Side-chain swaps in a nanobody designed against Pas23

The target is Pas23, represented by this sequence: MPLGTPVDPAFVLGTREHAERLTEGRHAGVQAALQWLAFSHLPEDLQRFSRPFYQTAAELLIEITVDSPELTTALNSLVEAKDWAVRAGIRAKHGRPGPVARPATVVNPPLFEEPGQ

The starting nanobody, numbered sequentially along the chain, is: QVQLQESGGGLVQAGGSLRLSCAAAGRNLEILRAGWFRQAPGKEREFVGTMSFLSGSTYYADSVKGRFIISRDNAKNTVYLQMNSLKPEDTAVYYCAAHIRDLDTGTAGMYWGQGTQVTVSS

Folding the sequences together gives this model.
Amino acid sequence: MPLGTPVDPAFVLGTREHAERLTEGRHAGVQAALQWLAFSHLPEDLQRFSRPFYQTAAELLIEITVDSPELTTALNSLVEAKDWAVRAGIRAKHGRPGPVARPATVVNPPLFEEPGQ
Amino acid sequence: QVQLQESGGGLVQAGGSLRLSCAAAGRNLEILRAGWFRQAPGKEREFVGTMSFLSGSTYYADSVKGRFIISRDNAKNTVYLQMNSLKPEDTAVYYCAAHIRDLDTGTAGMYWGQGTQVTVSS
Repeated sequence: MPLGTPVDPAFVLGTREHAERLTEGRHAGVQAALQWLAFSHLPEDLQRFSRPFYQTAAELLIEITVDSPELTTALNSLVEAKDWAVRAGIRAKHGRPGPVARPATVVNPPLFEEPGQ
Repeated sequence: QVQLQESGGGLVQAGGSLRLSCAAAGRNLEILRAGWFRQAPGKEREFVGTMSFLSGSTYYADSVKGRFIISRDNAKNTVYLQMNSLKPEDTAVYYCAAHIRDLDTGTAGMYWGQGTQVTVSS
């Protein structure tokens, strides 16, 4: 069989293939959580916000080989944190402080969230 | 308690389309992320695609990319899988899964549907 690539995706952290390999035979909730932590599909500059969460989950799964509701809860908490971190990263890249800027006024609006989306 | 109810499965000819629905039943819920998995007979459950409701990102398995689309209707607490250009190899039981926060308690959990059969024939 010819060697066409230097790296098998199943051994590249953050890919679907890596998540699939690492969770083979595990509970469906564990499999879903790691698939949802995968980040190789994100733009490269956003992958930085997701990578730590995937790394943490992968390390936990190597050390904790018995599935449980507590493990699934921990993994799902990492999924939520990753999604918030990506959202925060997108906000920082686009420079969106608080409410939508008012075009007729040059005022420094609050940098914090305001009610009323 | 929160329940996911799937519908829309069935028999379809190759090249056809189906739309699966996954409705979250319960009060005062916020879907954080939803996704679809499938399992063919004798095979492991396979990831199909997911959508983050927090970041807006979507992610699909290579085998379905460009053919399947996840969408949502927040008013109905419903997540959809539009399946186009169906192939016999898409035949499987399709499961939805969602990470849902209960806004009354502030807690979140993972929920699964019971699965719906999709059969694609030539």

All complexes described here are models, and the binding outcomes are predictions drawn from them rather than measurements.

With L54I in CDR2, the binder likely ranks above the starting design, which is the initial template. Leucine lies against target D83 and W84 and forms a backbone hydrogen bond to target R87. Isoleucine preserves these interactions and also packs against R87, so branching nearer the backbone may suit this helical surface better. The mutant becomes the template.

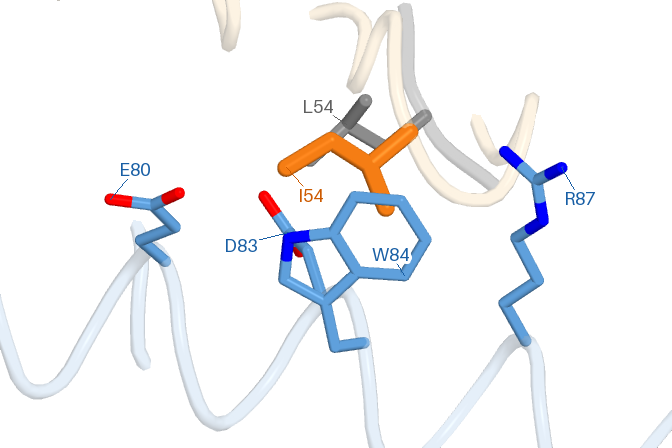
L54I beside target E80, D83, W84 and R87, with the old side chain in gray, the new one in orange and target residues in blue. Each close-up shows one of several predicted models, with close polar atoms joined by dashes; some don't hold up in repeat predictions, and the text doesn't count them.

If A97K is tested, it should come out far behind the template. The small alanine in CDR3 rests against target W36, whereas the lysine mutant yields no reliable binding arrangement. A long, charged side chain is probably hard to accommodate so close to the indole ring. A97 is retained.

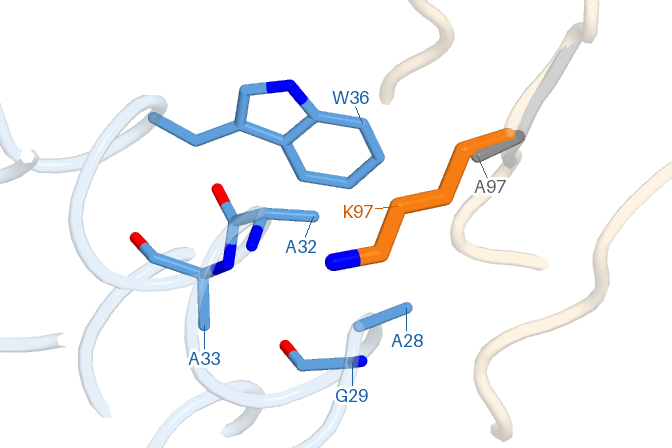
A97K overlaid on the template's pose, near target A28, G29, A32, A33 and W36.

The T50G mutant is predicted to associate with the target much less readily than the template. T50, in CDR2, both touches and hydrogen-bonds to target W36. Glycine has no side chain for either role, which may explain why the model cannot place the mutant with confidence. Threonine stays.

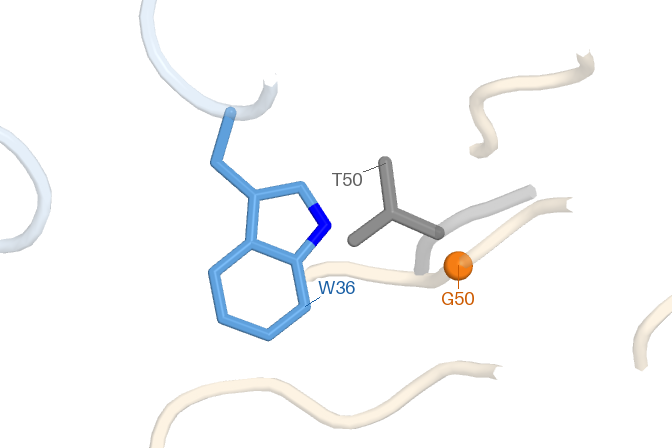
T50G next to target W36.

With S52R, the binder likely ranks far below the template. This CDR2 serine hydrogen-bonds to target D83. Arginine could in principle pair with the aspartate, but no dependable complex emerges. The site may have room only for a short donor, and nearby target K82 could oppose another positive charge. The swap is dropped.

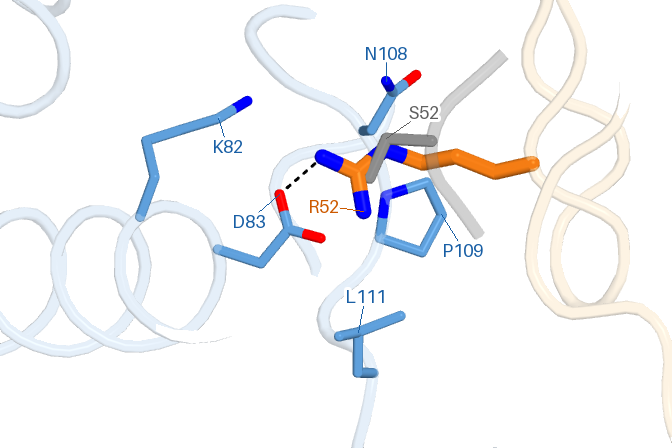
S52R with target K82, D83, N108, P109 and L111.

If S52K is tested, it too should come out far behind the template. Lysine removes the same hydroxyl that bonds to target D83 and again leaves the binder's placement uncertain. The results for both basic residues suggest that a complementary charge cannot stand in for a compact, well-placed hydrogen bond here. S52 is kept.

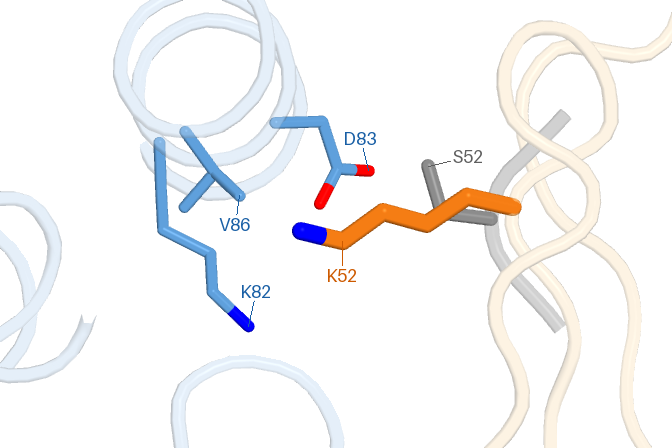
S52K overlaid on the template's pose, near target K82, D83 and V86.

The D104A mutant is expected to associate about as readily as the template. Neither aspartate nor alanine at this CDR3 position makes lasting contact with the target, consistent with the negative charge contributing little. The template is unchanged.

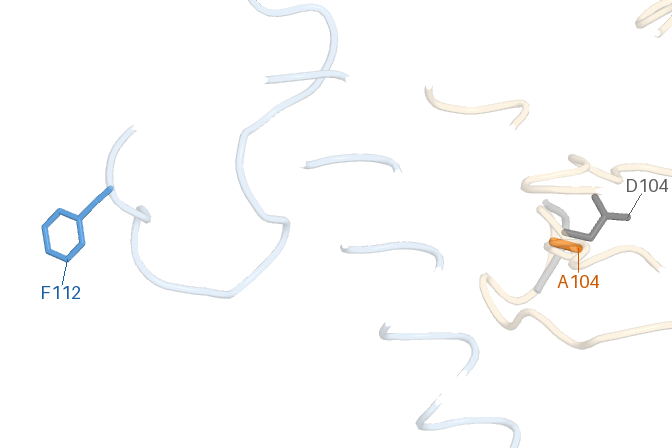
D104A with target F112.

With G35V in CDR1, the binder likely ranks far below the template. The glycine only grazes target W36, and the valine mutant has no convincing docked arrangement. The absence of a side chain may be what matters, leaving space for the tryptophan that a branched residue would occupy. G35 remains.

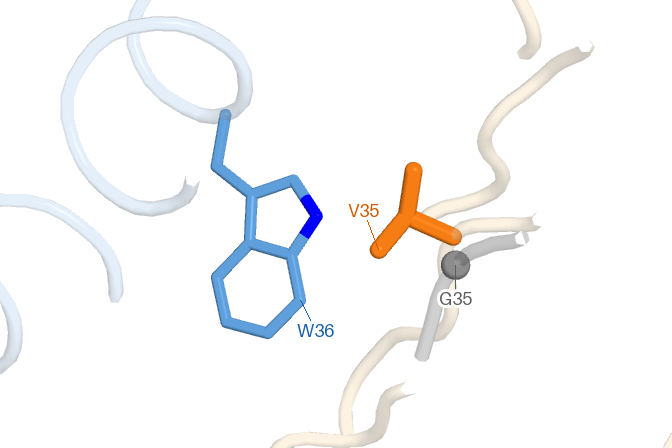
G35V beside target W36.

If S55V is tested, it should come out ahead of the template. In CDR2, serine lies against target V86 and R87, while valine lies against target D83 and V86. Trading a hydroxyl for a methyl group and adding a second methyl plausibly gives V86 a better nonpolar partner with little extra bulk. The template now carries L54I/S55V.

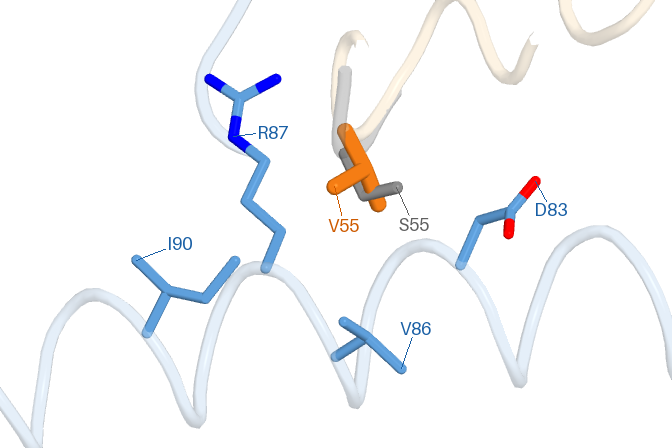
S55V among target D83, V86, R87 and I90.

The F53W mutant is predicted to associate less readily than the template. Neither aromatic residue at this CDR2 position engages the target steadily, and elsewhere binder H99 gains contact with target E80. These contacts do not account for the decline. F53 is retained.

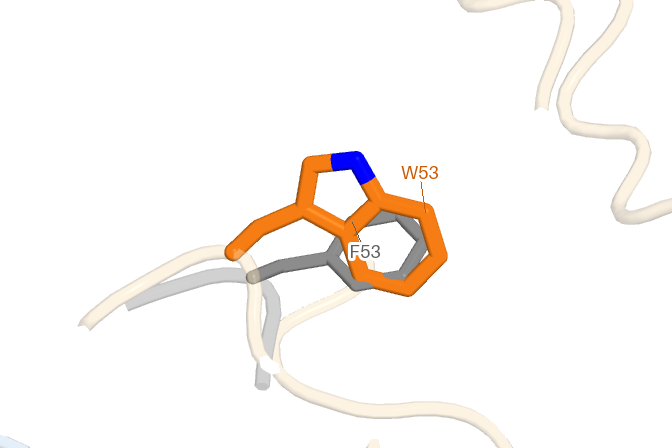
F53W, with no target residue close enough to be drawn.

With L103P, the binder likely ranks alongside the template. Both side chains stay clear of sustained contact with the target. Proline restricts the backbone, but this part of CDR3 appears to tolerate it. The swap is not carried forward.

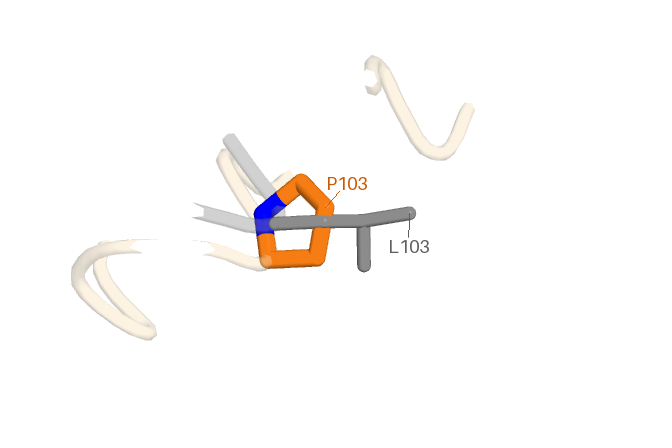
L103P, with no target residue within drawing range.

If A97S is tested, it should come out behind the template. Serine still rests against target W36, as alanine does, so the contacts alone do not explain the difference. A hydroxyl may be costly to bury against the ring. Taken with A97K, this suggests that the position prefers a residue that is both small and nonpolar, and alanine stays.

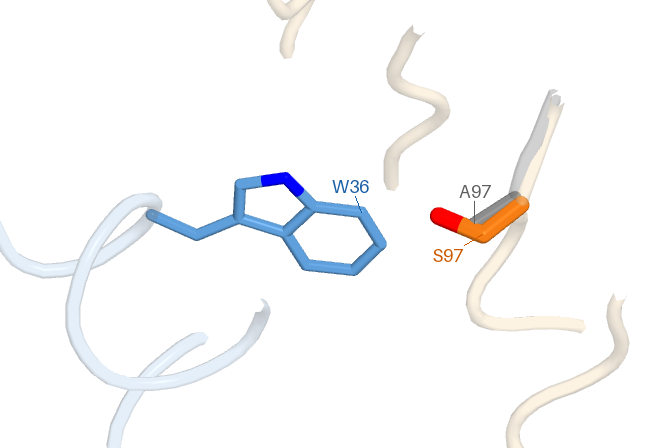
A97S next to target W36.

The R33P mutant is expected to associate less readily than the template. In CDR1, R33 lies against target W36 and forms a salt bridge with target D83, although it also sits near the positive target K82. Proline keeps only the W36 contact, and the binder docks differently. The salt bridge seems to be worth more than relief from the like charge, though proline's effect on the backbone may also contribute. R33 is kept.

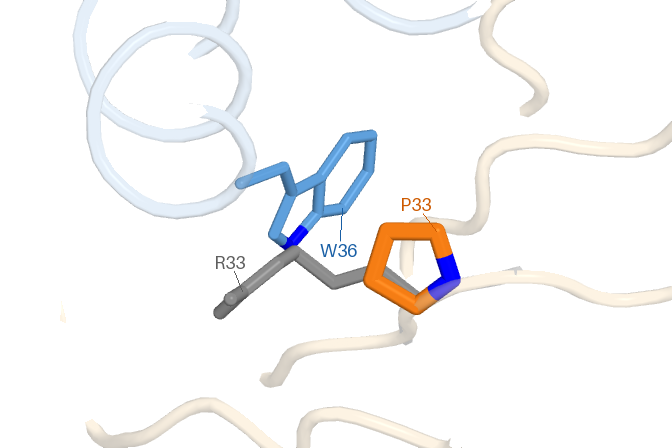
R33P near target W36, with the template binder overlaid on the mutant's pose.

With I54L, which restores the original leucine in the presence of V55, the binder likely ranks below the template. Contacts with target D83 and W84 persist, but both the packing and the backbone hydrogen bond to target R87 disappear. The binder shifts, and its Y59 comes to lie against target R16. That addition apparently does not compensate for the loss at R87, and isoleucine remains.

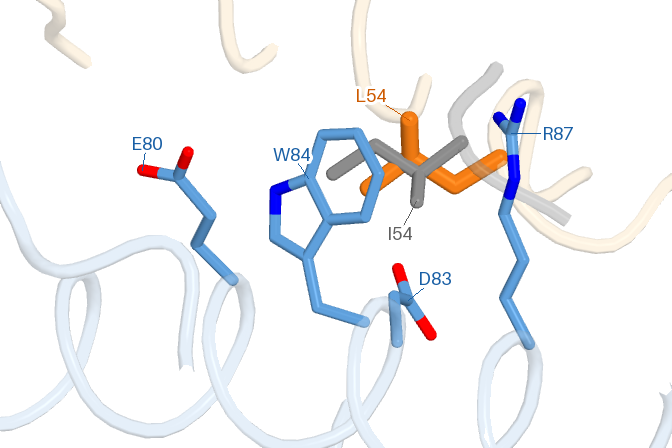
I54L beside target E80, D83, W84 and R87.

If T58I is tested, it should come out level with the template. The binder moves somewhat on the target, yet neither threonine nor isoleucine at this CDR2 position holds a contact. Added hydrophobicity seems to offer little without a surface to meet it. The template keeps T58.

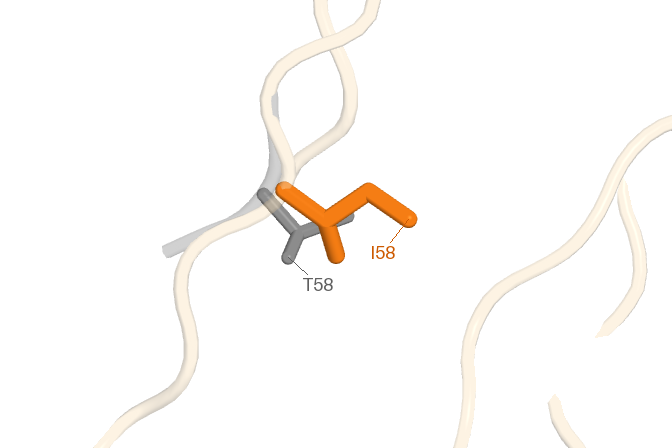
T58I, with no target residue near enough to be shown.

The R33G mutant is predicted to associate far less readily than the template. Glycine can supply neither arginine's salt bridge to target D83 nor its side-chain packing on target W36, and no trustworthy complex is obtained. Proline, which fares less badly, at least retains the W36 contact, so both parts of arginine's role probably matter. The swap is discarded.

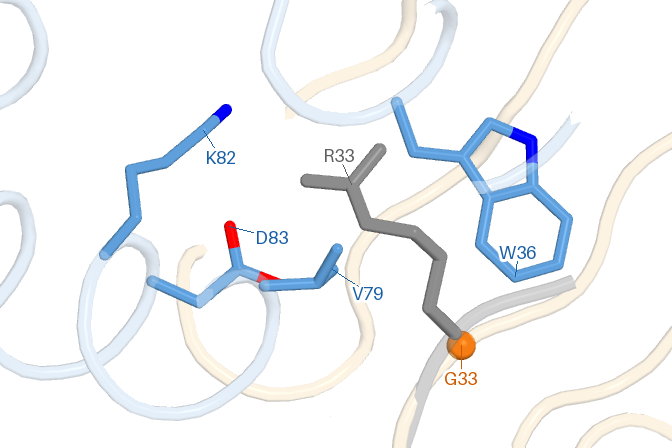
R33G overlaid on the template's pose, near target W36, V79, K82 and D83.

With A108L in CDR3, the binder likely ranks above the template. Alanine makes no persistent contact, whereas leucine reaches target N76. Binder H99 also gains a hydrogen bond to N76 and packs against target W36 and V79, while binder D62 is no longer close to the like-charged target E17. The longer side chain may help seat CDR3 against the helix, although the direct and indirect contributions cannot be separated. The template becomes L54I/S55V/A108L.

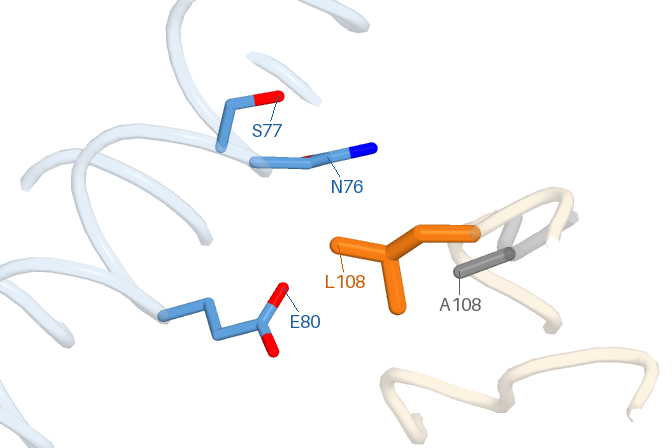
A108L with target N76, S77 and E80.

If I54W is tested, it should come out far behind the template. Isoleucine fits against target D83, W84 and R87, with its backbone hydrogen-bonded to R87, but the tryptophan mutant cannot be positioned reliably. The rigid indole is probably too large for a site that accepts isoleucine and, less well, leucine. I54 stays.

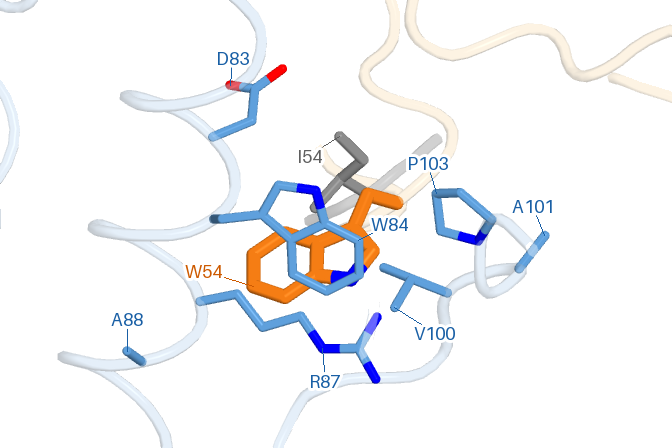
I54W overlaid on the template's pose, near target D83, W84, R87, A88, V100, A101 and P103.

The V55F mutant is expected to associate much less readily than the template. Phenylalanine keeps valine's contacts with target D83 and V86 and extends to target L42, R87 and I90. Elsewhere, binder Y59 gains a hydrogen bond to the backbone of target R16, binder D62 again approaches target E17, and binder M110 loses contact with target G29. The ring may disturb the seating of the wider interface, so that touching more of the target brings no benefit. V55 is retained.

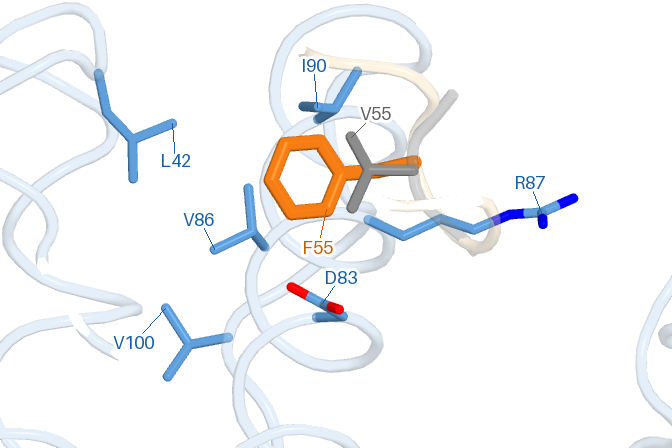
V55F among target L42, D83, V86, R87, I90 and V100.

With I54L, now in the presence of L108, the binder again likely ranks below the template. Leucine keeps the contacts with target D83 and W84 and, this time, the backbone hydrogen bond to target R87, but it does not pack against R87. Binder E44 also ceases to lie near the like-charged target E24, without rescuing the mutant. Packing on R87 distinguishes isoleucine from leucine in every comparison and is the most plausible source of its advantage. The template is unchanged.

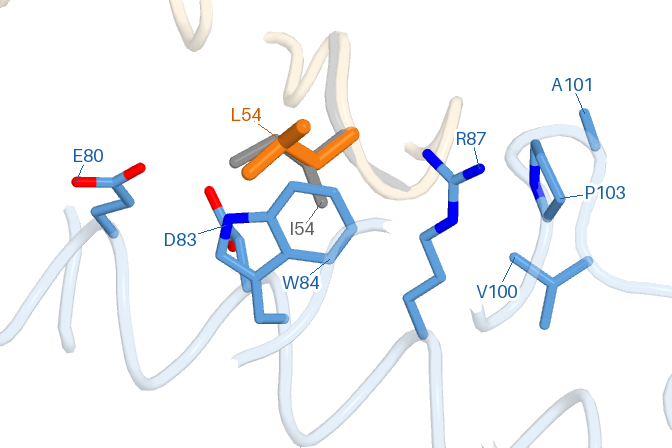
I54L with target E80, D83, W84, R87, V100, A101 and P103.

The best design overall is L54I/S55V/A108L, which has a confidently modeled interface and is predicted to bind far better than the starting nanobody. Its sequence is: QVQLQESGGGLVQAGGSLRLSCAAAGRNLEILRAGWFRQAPGKEREFVGTMSFIVGSTYYADSVKGRFIISRDNAKNTVYLQMNSLKPEDTAVYYCAAHIRDLDTGTLGMYWGQGTQVTVSS

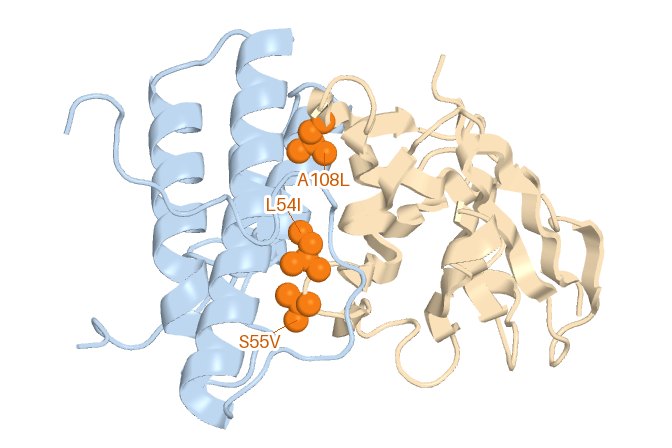
The final complex, with the target in pale blue, the binder in pale orange and the side chains changed by L54I/S55V/A108L as orange spheres.

The predictions favor a binder that closely surrounds target W36. Binder R33, F37, T50, A97, H99 and M110 all contact this residue, and the mutants point to glycine at binder position 35, threonine at 50 and a small nonpolar side chain at 97. Along the target helix from N76 to R87, the models favor arginine at binder position 33 and the short serine hydroxyl at 52, both directed at target D83. They also favor compact, beta-branched hydrophobic residues in CDR2, with I54 against target W84 and R87 and V55 against target V86. In CDR3, leucine at 108 joins H99 at target N76. The salt bridge from binder R101 to target E80 and the packing of binder W112 on target A28 and A32 are present in both the starting and final models, but no swap probes them.

The predictions disfavor large aromatic rings at binder positions 54 and 55, tryptophan at 53, long basic residues at 52, added bulk or polarity at 35 and 97, and removal of the side chains at 33 and 50. The swaps at binder positions 58, 103 and 104, which make no sustained contact with the target, leave predicted binding about the same.